Target, a DUF2511 domain-containing protein from Pseudomonas: MRFCLMFPAVLALAGCGGEGGVTVSHAEYGEKWPFTVEKVELACQDGPPSALAKTEDGKLYALNGSARSKASQNGWLDGRLISKPNPELPGTTMDYSEISARAMKLCPSYAG

Starting antibody Fv: VH: QVQLVQSGGGLVQPGGSLRVSCAASGFTFSDEVLDWVRQAPGKGFEWVGRSRSKAKNFTTEYAASVRGRFTISRHTSEDLLYLELNTVKTEDTAVYFCARTQTYDFDEIEYPGGMDIWGQGTMVTVSS VL: DIQMTQSPSSVSASVGDRVIITCRASQGINDDLAWYQQKPGRAPRLLIYDAYFLQSGVPSRFSGRGSGTEFTLTINSLQPEDFATYYCQQYYSLPTTFGGGTKVEIK

Backbone model:
């Protein structure tokens, strides 16, 4: 509860940038794990909600369109770069929407 | 003012050809991804094809239903997008829309988004 | 190809009603989904992109939710200008595909 803006309209505290707090891993998701790395730390940057995955080397990967639209100015990478190939649809990557949804919930404006 | 204004279309016999045009204004034409989408009378939408941006050398992609029969091209000095319909079938009867597709570029890959600007549509009727 | 299935195909509603439209993808598409409004004889209008985000100029009574395979568009208090047909579109994979539409009609 420390780093993200939990306050609605009085959000002069909107400067908390992507403070993480939830780690998700291959062990937790089993065969549904979509990434090529063993674990990531989830984060969300509000204004508008941007879902992020942080790898152990400290790089941040965008998990939704808001994050992708901010990526150049923030030095973020596309989450598809760490995603496994989708065997059912050659030429695409696995769906990571369940994990993106968990990251989004770290933003107060999205939580629900 | 950002807009796409269409022209062309009309009646064509099966096996014939025609061209639909789409004029862009208010944005940098060569930087944008542009799509053709059609809507048969009383039906939903079917994607026809895509012209990628100048960064991707304006390469084109087509729906299987039109590949080999339709050609997408640009007249870049006049900010015109074309759809040439060749060897048309009655199933090609539809309103044809051009649209600008939002994109995000990561690591040399051009990722599509929503279609945020649409032309007004051009009716093409394929009938004997 | 990814099939997009909308439900219901039509709904009769009154001004002020809350309307919920559902779109299902045949496989996971992350949040790569848009919602459009179309009135007869007109081009579609983008309402929602990336499943959640309101396009500029669209009234806040419209909202989107979902990810993966199931998505909803909600009109929280239907206005006279909202009687139209609504379509979803996935842009996760080519060919980009559209739902069959949901016609919102006056009761």
């Amino acid at each position: 509860m420390r780093f993200c803006l939990m306050f609605p309209a009085v959000l002069a505290l909107a400067g908390c940038g992507g403070e993480g707090g939830v780690t998700v891993s291959h062990a937790e998701y089993g065969e549904k794990w979509p990434f090529t790395v063993e674990k990531v730390e989830l984060a969300c940057q509000d204004g508008p909600p941007s879902a992020l995955a942080k790898t152990e080397d400290g790089k941040l990967y965008a998990l939704n369109g808001s994050a992708r639209s901010k990526a150049s100015q923030n030095g973020w990478l596309d989450g598809r770069l760490i995603s496994k190939p989708n065997p059912e649809l050659p030429g695409t990557t696995m769906d990571y929407s369940e994990i993106s949804a968990r990251a989004m919930k770290l933003c107060p404006s999205y939580a629900g | 003012q950002v807009q796409l204004v269409q022209s062309g279309g009309g009646l064509v016999q099966p096996g014939g050809s025609l061209r639909v045009s789409c004029a862009a204004s208010g944005f940098t034409f060569s930087d944008e991804v542009l799509d053709w989408v059609r809507q048969a009378p009383g039906k939903g939408f079917e994607w026809v094809g895509r012209s990628r941006s100048k960064a991707k050398n304006f390469t084109t992609e087509y729906a299987a239903s039109v590949r080999g029969r339709f050609t997408i091209s640009r007249h870049t000095s006049e900010d015109l997008l074309y759809l040439e319909l060749n060897t048309v079938k009655t199933e090609d009867t539809a309103v044809y829309f051009c649209a600008r597709t939002q994109t995000y570029d990561f690591d040399e890959i051009e990722y599509p988004g929503g279609m945020d600007i649409w032309g007004q549509g051009t009716m093409v009727t394929v009938s004997s | 190809d990814i099939q997009m299935t909308q439900s219901p195909s039509s709904v009769s509603a009154s001004v002020g009603d809350r309307v919920i439209i559902t779109c299902r993808a045949s496989q996971g598409i992350n949040d790569d989904l848009a919602w459009y409004q179309q009135k007869p004889g007109r081009a579609p209008r983008l309402l929602i992109y990336d499943a959640y985000f309101l396009q500029s100029g669209v009234p806040s009574r419209f909202s989107g939710r979902g990810s993966g395979t199931e998505f909803t568009l909600t009109i929280n208090s239907l206005q006279p200008e909202d009687f139209a047909t609504y379509y979803c579109q996935q842009y996760y994979s080519l060919p980009t595909t559209f739902g069959g539409g949901t016609k919102v009609e006056i009761k």

The site combined helical target residues, including G65, R68 and R80, with loop residues around D78 and L89–Y96. CDR-H3 lay against R68, D78 and R80, while VL D31, D32 and D50 formed salt bridges with R68. Numbering is sequential along each chain, and residues without a VH or VL label belong to the target. All structures and binding outcomes were computed predictions, not assay measurements.

## Candidate 1

VH I109→H with VL Y92→F ranked higher than the starting design and became the baseline. VH H109 reached L81, whereas isoleucine had made no stable contact. VL F92, lacking the hydroxyl, stayed against T92 but lost L89 and the hydrogen bond to the T93 backbone. Neither mutation could be credited alone.

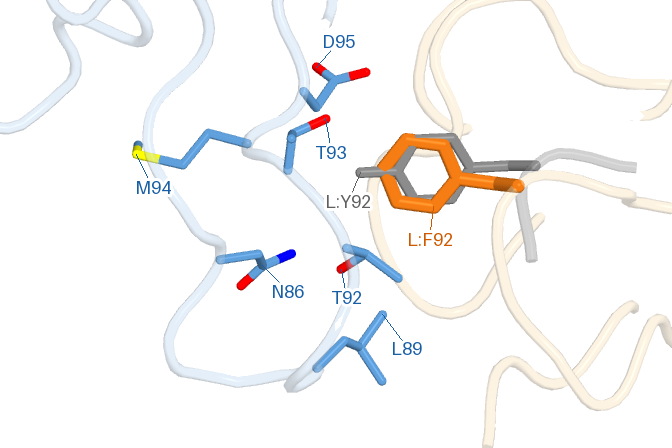
VL Y92→F near L89, T92 and T93, with the old side chain gray, the new one orange and target residues blue. In every panel, a dashed line is a polar contact in that particular model; some don't hold up in repeat predictions, and the text doesn't count them.

## Candidate 2

The combination of VH Y111→M and VL D32→E, Y52→E and Q55→E was predicted to be helpful, and all four were carried forward. VH M111 lay against R68 instead of D78 and R80, and VH H109 gained a hydrogen bond to D78. VL D32 had by then bridged both R68 and R80; the longer glutamate paired only with R80. VL E52 and E55 made no lasting contact. Individual contributions remained unresolved.

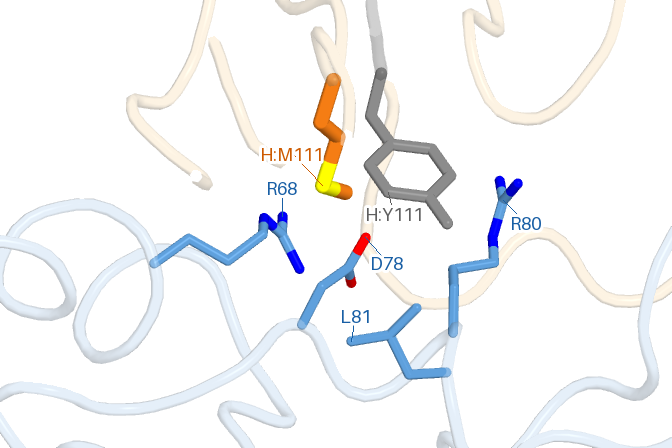
VH Y111→M with R68, D78 and R80.

## Candidate 3

VH D105→H plus VH M111→D ranked lower and was dropped. The histidine lost the aspartate's hydrogen bond to S72. VH D111 gave up contact with R68 and placed a negative charge near D78, so repulsion may have contributed.

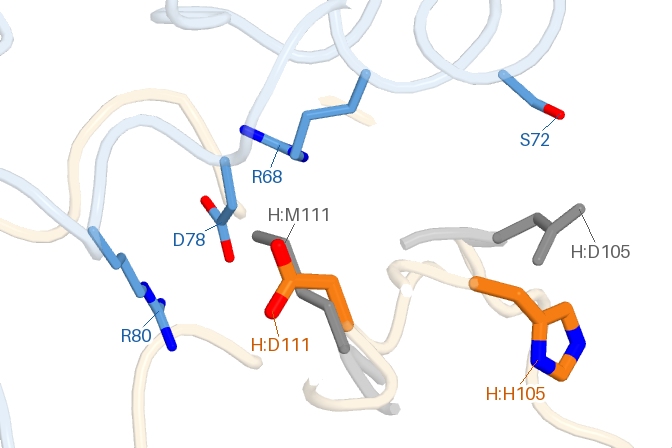
VH M111→D and VH D105→H with R68, S72 and D78.

## Candidate 4

Together, VH E108→S and VL N30→T were predicted to be very harmful. In the baseline, VH E108 touched L81, while VL N30 rested against Y96 and hydrogen-bonded with D95 and the Y96 backbone. The mutant could not be placed reliably on the target, leaving the cause uncertain.

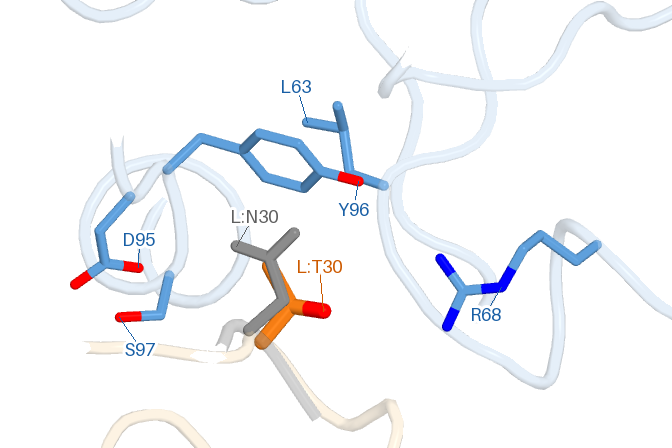
VL N30→T beside D95, Y96 and S97.

## Candidate 5

VL F53→I ranked higher and joined the baseline. Phenylalanine had touched G65 and S66, whereas isoleucine kept only G65. A smaller hydrophobic side chain may have fitted this helix better, although the contacts alone did not explain the gain.

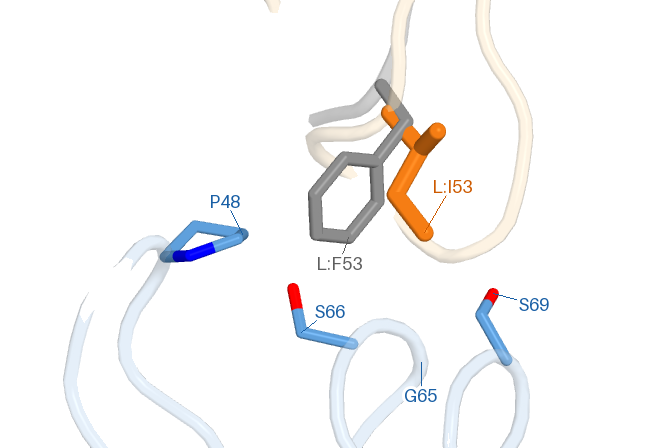
VL F53→I next to G65 and S66.

## Candidate 6

The single mutation VH Y104→I was predicted to be harmful. Tyrosine had lain against R68 and S69, but isoleucine only grazed the target, and VH F106 and M111 also lost R68. The aromatic ring probably covered the arginine in a way that a shorter, branched side chain could not.

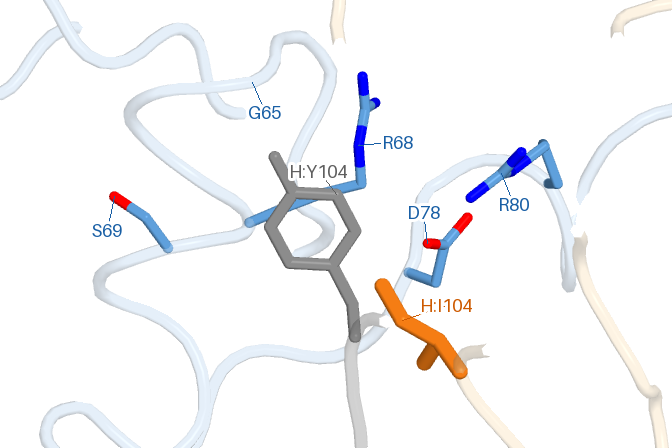
VH Y104→I near R68 and S69.

## Candidate 7

Pairing VL N30→T with VL D31→S gave a design that ranked far lower. Threonine touched D95 but lost the asparagine's hydrogen bonds. Serine only brushed N64 and G65, whereas aspartate had hydrogen-bonded to the G65 backbone and formed a salt bridge with R68. VL E32 picked up R68, evidently without offsetting the losses.

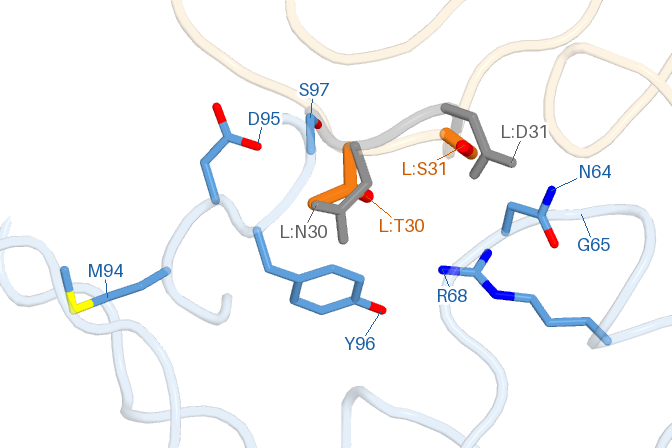
VL N30→T and VL D31→S with G65, R68, D95 and Y96.

## Candidate 8

VH M111→T was predicted to be harmless, and the baseline kept methionine. Contact with R68 gave way to a hydrogen bond to D78, apparently an even trade. Unlike the aspartate in candidate 3, threonine could donate a hydrogen bond without bringing a like charge.

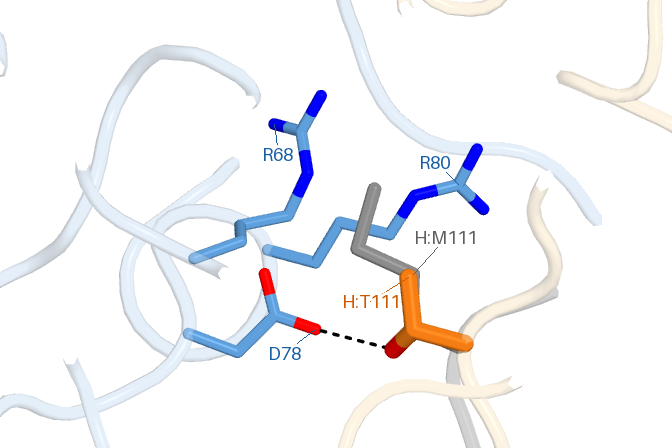
VH M111→T with R68 and D78.

## Candidate 9

With VL N30→S, the design ranked lower. The backbone hydrogen bond to D95 survived, but both the contact with Y96 and the bond to its backbone disappeared. Serine, like threonine, was probably too short to replace the asparagine amide.

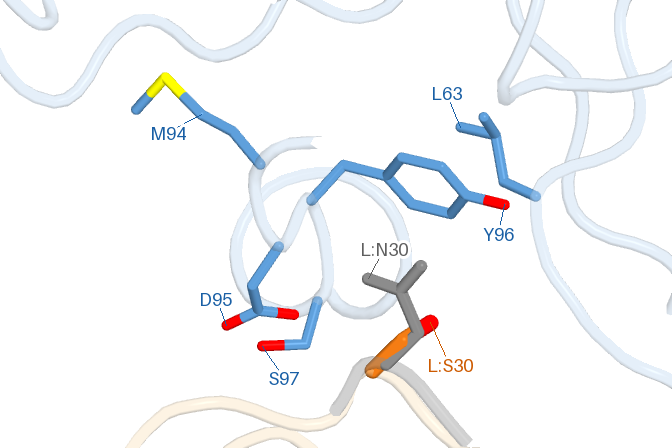
VL N30→S beside D95 and Y96.

## Candidate 10

VL G28→L combined with VL D50→N was predicted to be strongly harmful. Glycine had only skimmed D95, while aspartate had rested against G65 and paired with R68. No dependable binding geometry emerged for the mutant. The lost charge or the added bulk could have been responsible.

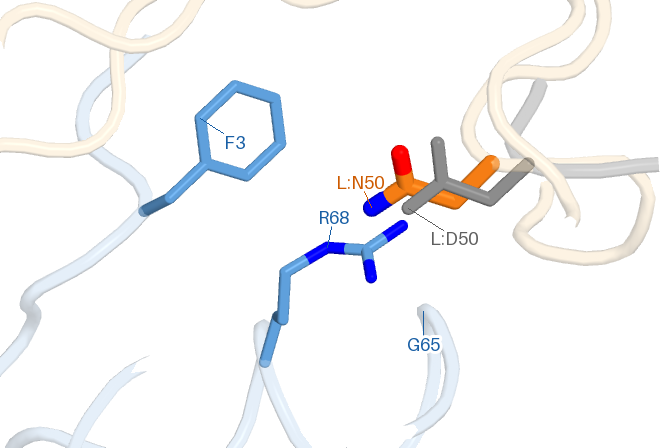
VL D50→N near G65 and R68.

## Candidate 11

VH F106→L and VL I29→V left the ranking about level and were not retained. Leucine kept A71 and D78 but lost R68 and L77, and VL position 29 stayed marginal to D95. New contacts from VL F92 and S93 to T92 may have compensated.

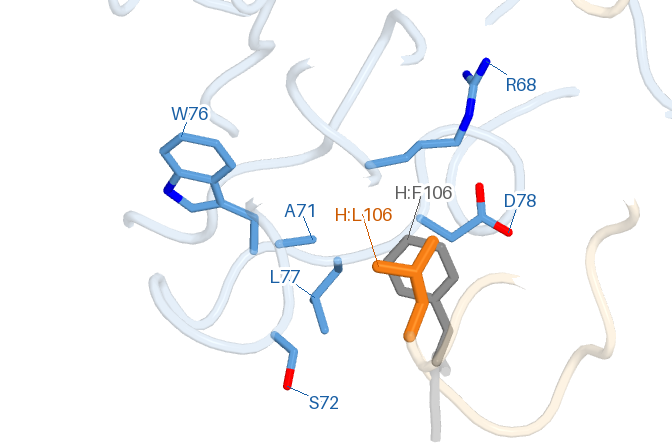
VH F106→L with R68, A71, L77 and D78.

## Candidate 12

A design carrying VH F106→Y and VL D31→Q ranked far lower. Tyrosine left R68 and A71, touched L81 and hydrogen-bonded to the D78 backbone. Neutral glutamine kept the bond to G65 but lost N64 and the R68 salt bridge. Both mutations withdrew contacts from R68, a plausible cause of the decline.

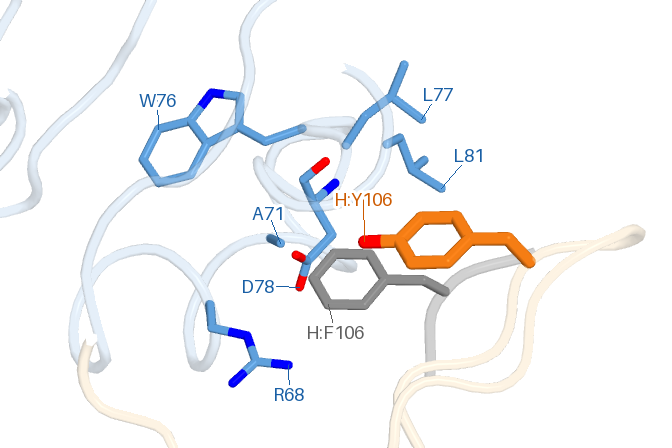
VH F106→Y with R68, A71, D78 and L81.

## Candidate 13

VH E108→R with VH M111→T was predicted to be harmless, leaving the baseline unchanged. Threonine again exchanged R68 for a hydrogen bond to D78. In this background neither residue at VH position 108 held a stable contact, which probably explained why charge reversal was tolerated.

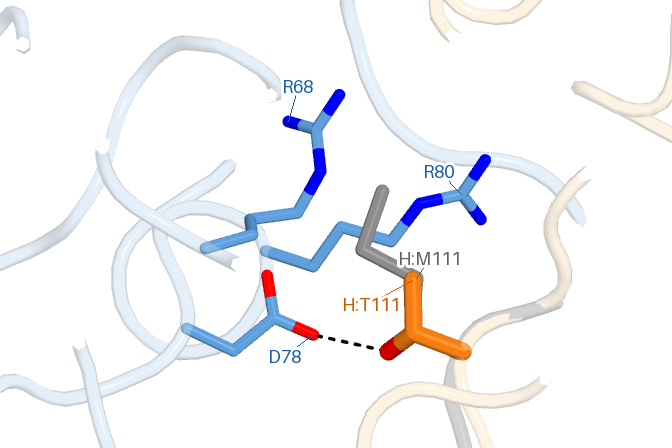
VH M111→T near R68, D78 and R80.

## Candidate 14

On its own, VL D31→G was predicted to be severely harmful. Glycine removed the side chain that had engaged N64, G65 and R68, and the resulting complex was too uncertain to interpret. Serine and glutamine had also accompanied large declines here, suggesting a need for the negative charge, although glycine may also have loosened the loop.

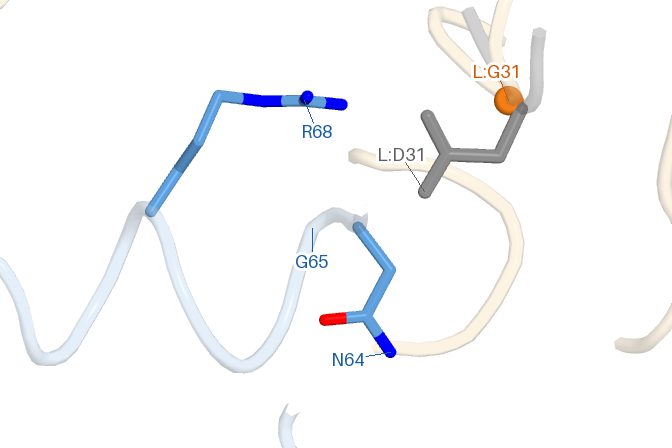
VL D31→G beside N64, G65 and R68.

## Candidate 15

Introducing VH H109→D and VL G28→S produced a design that ranked far lower. Aspartate lost the histidine's contacts with D78 and L81, possibly through repulsion by D78. Serine gained hydrogen bonds to D95 and S97, but VL N30 lost its backbone bond to D95. The added bonds did not rescue the pair.

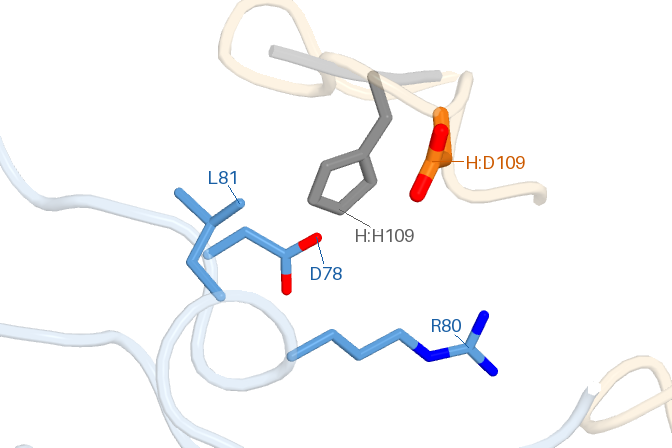
VH H109→D with D78, R80 and L81.

## Final design and target preferences

Candidate 5 was best overall and ranked far higher than the start, with a confidently predicted interface. It carried VH I109→H and Y111→M, and VL D32→E, Y52→E, F53→I, Q55→E and Y92→F.

Final Fv: VH: QVQLVQSGGGLVQPGGSLRVSCAASGFTFSDEVLDWVRQAPGKGFEWVGRSRSKAKNFTTEYAASVRGRFTISRHTSEDLLYLELNTVKTEDTAVYFCARTQTYDFDEHEMPGGMDIWGQGTMVTVSS VL: DIQMTQSPSSVSASVGDRVIITCRASQGINDELAWYQQKPGRAPRLLIYDAEILESGVPSRFSGRGSGTEFTLTINSLQPEDFATYYCQQYFSLPTTFGGGTKVEIK

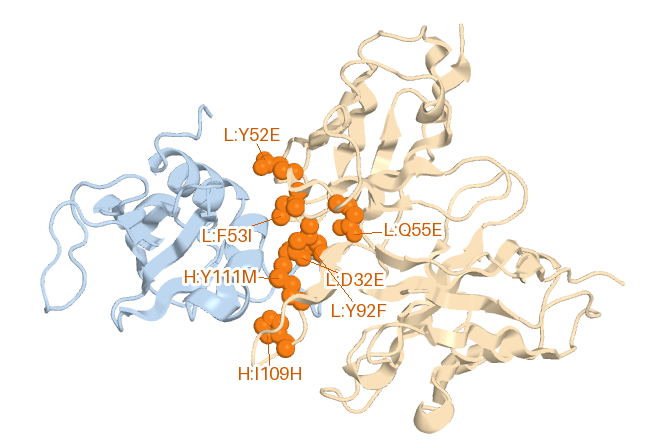
The final complex, with the target pale blue, the binder pale orange and side chains differing from the start as orange spheres.

The predictions favored surrounding R68 with acidic and aromatic side chains. Single mutations supported aspartate at VL 31 and tyrosine at VH 104, along with asparagine at VL 30 for the Y96 backbone and isoleucine over phenylalanine at VL 53, against G65.

Evidence from combined mutations was less direct. It favored aspartate at VL 50 for R68, glutamate at VL 32 for R80, and histidine at VH 109 for D78 and L81. VH 106 appeared to suit a nonpolar side chain, either phenylalanine or leucine, while VH 111 accepted methionine or threonine.

The changes to avoid, according to the predictions, were neutralizing the acids facing R68, shortening VL N30, replacing the VH Y104 ring with a smaller aliphatic group, and placing aspartate near D78 at VH 109 or 111.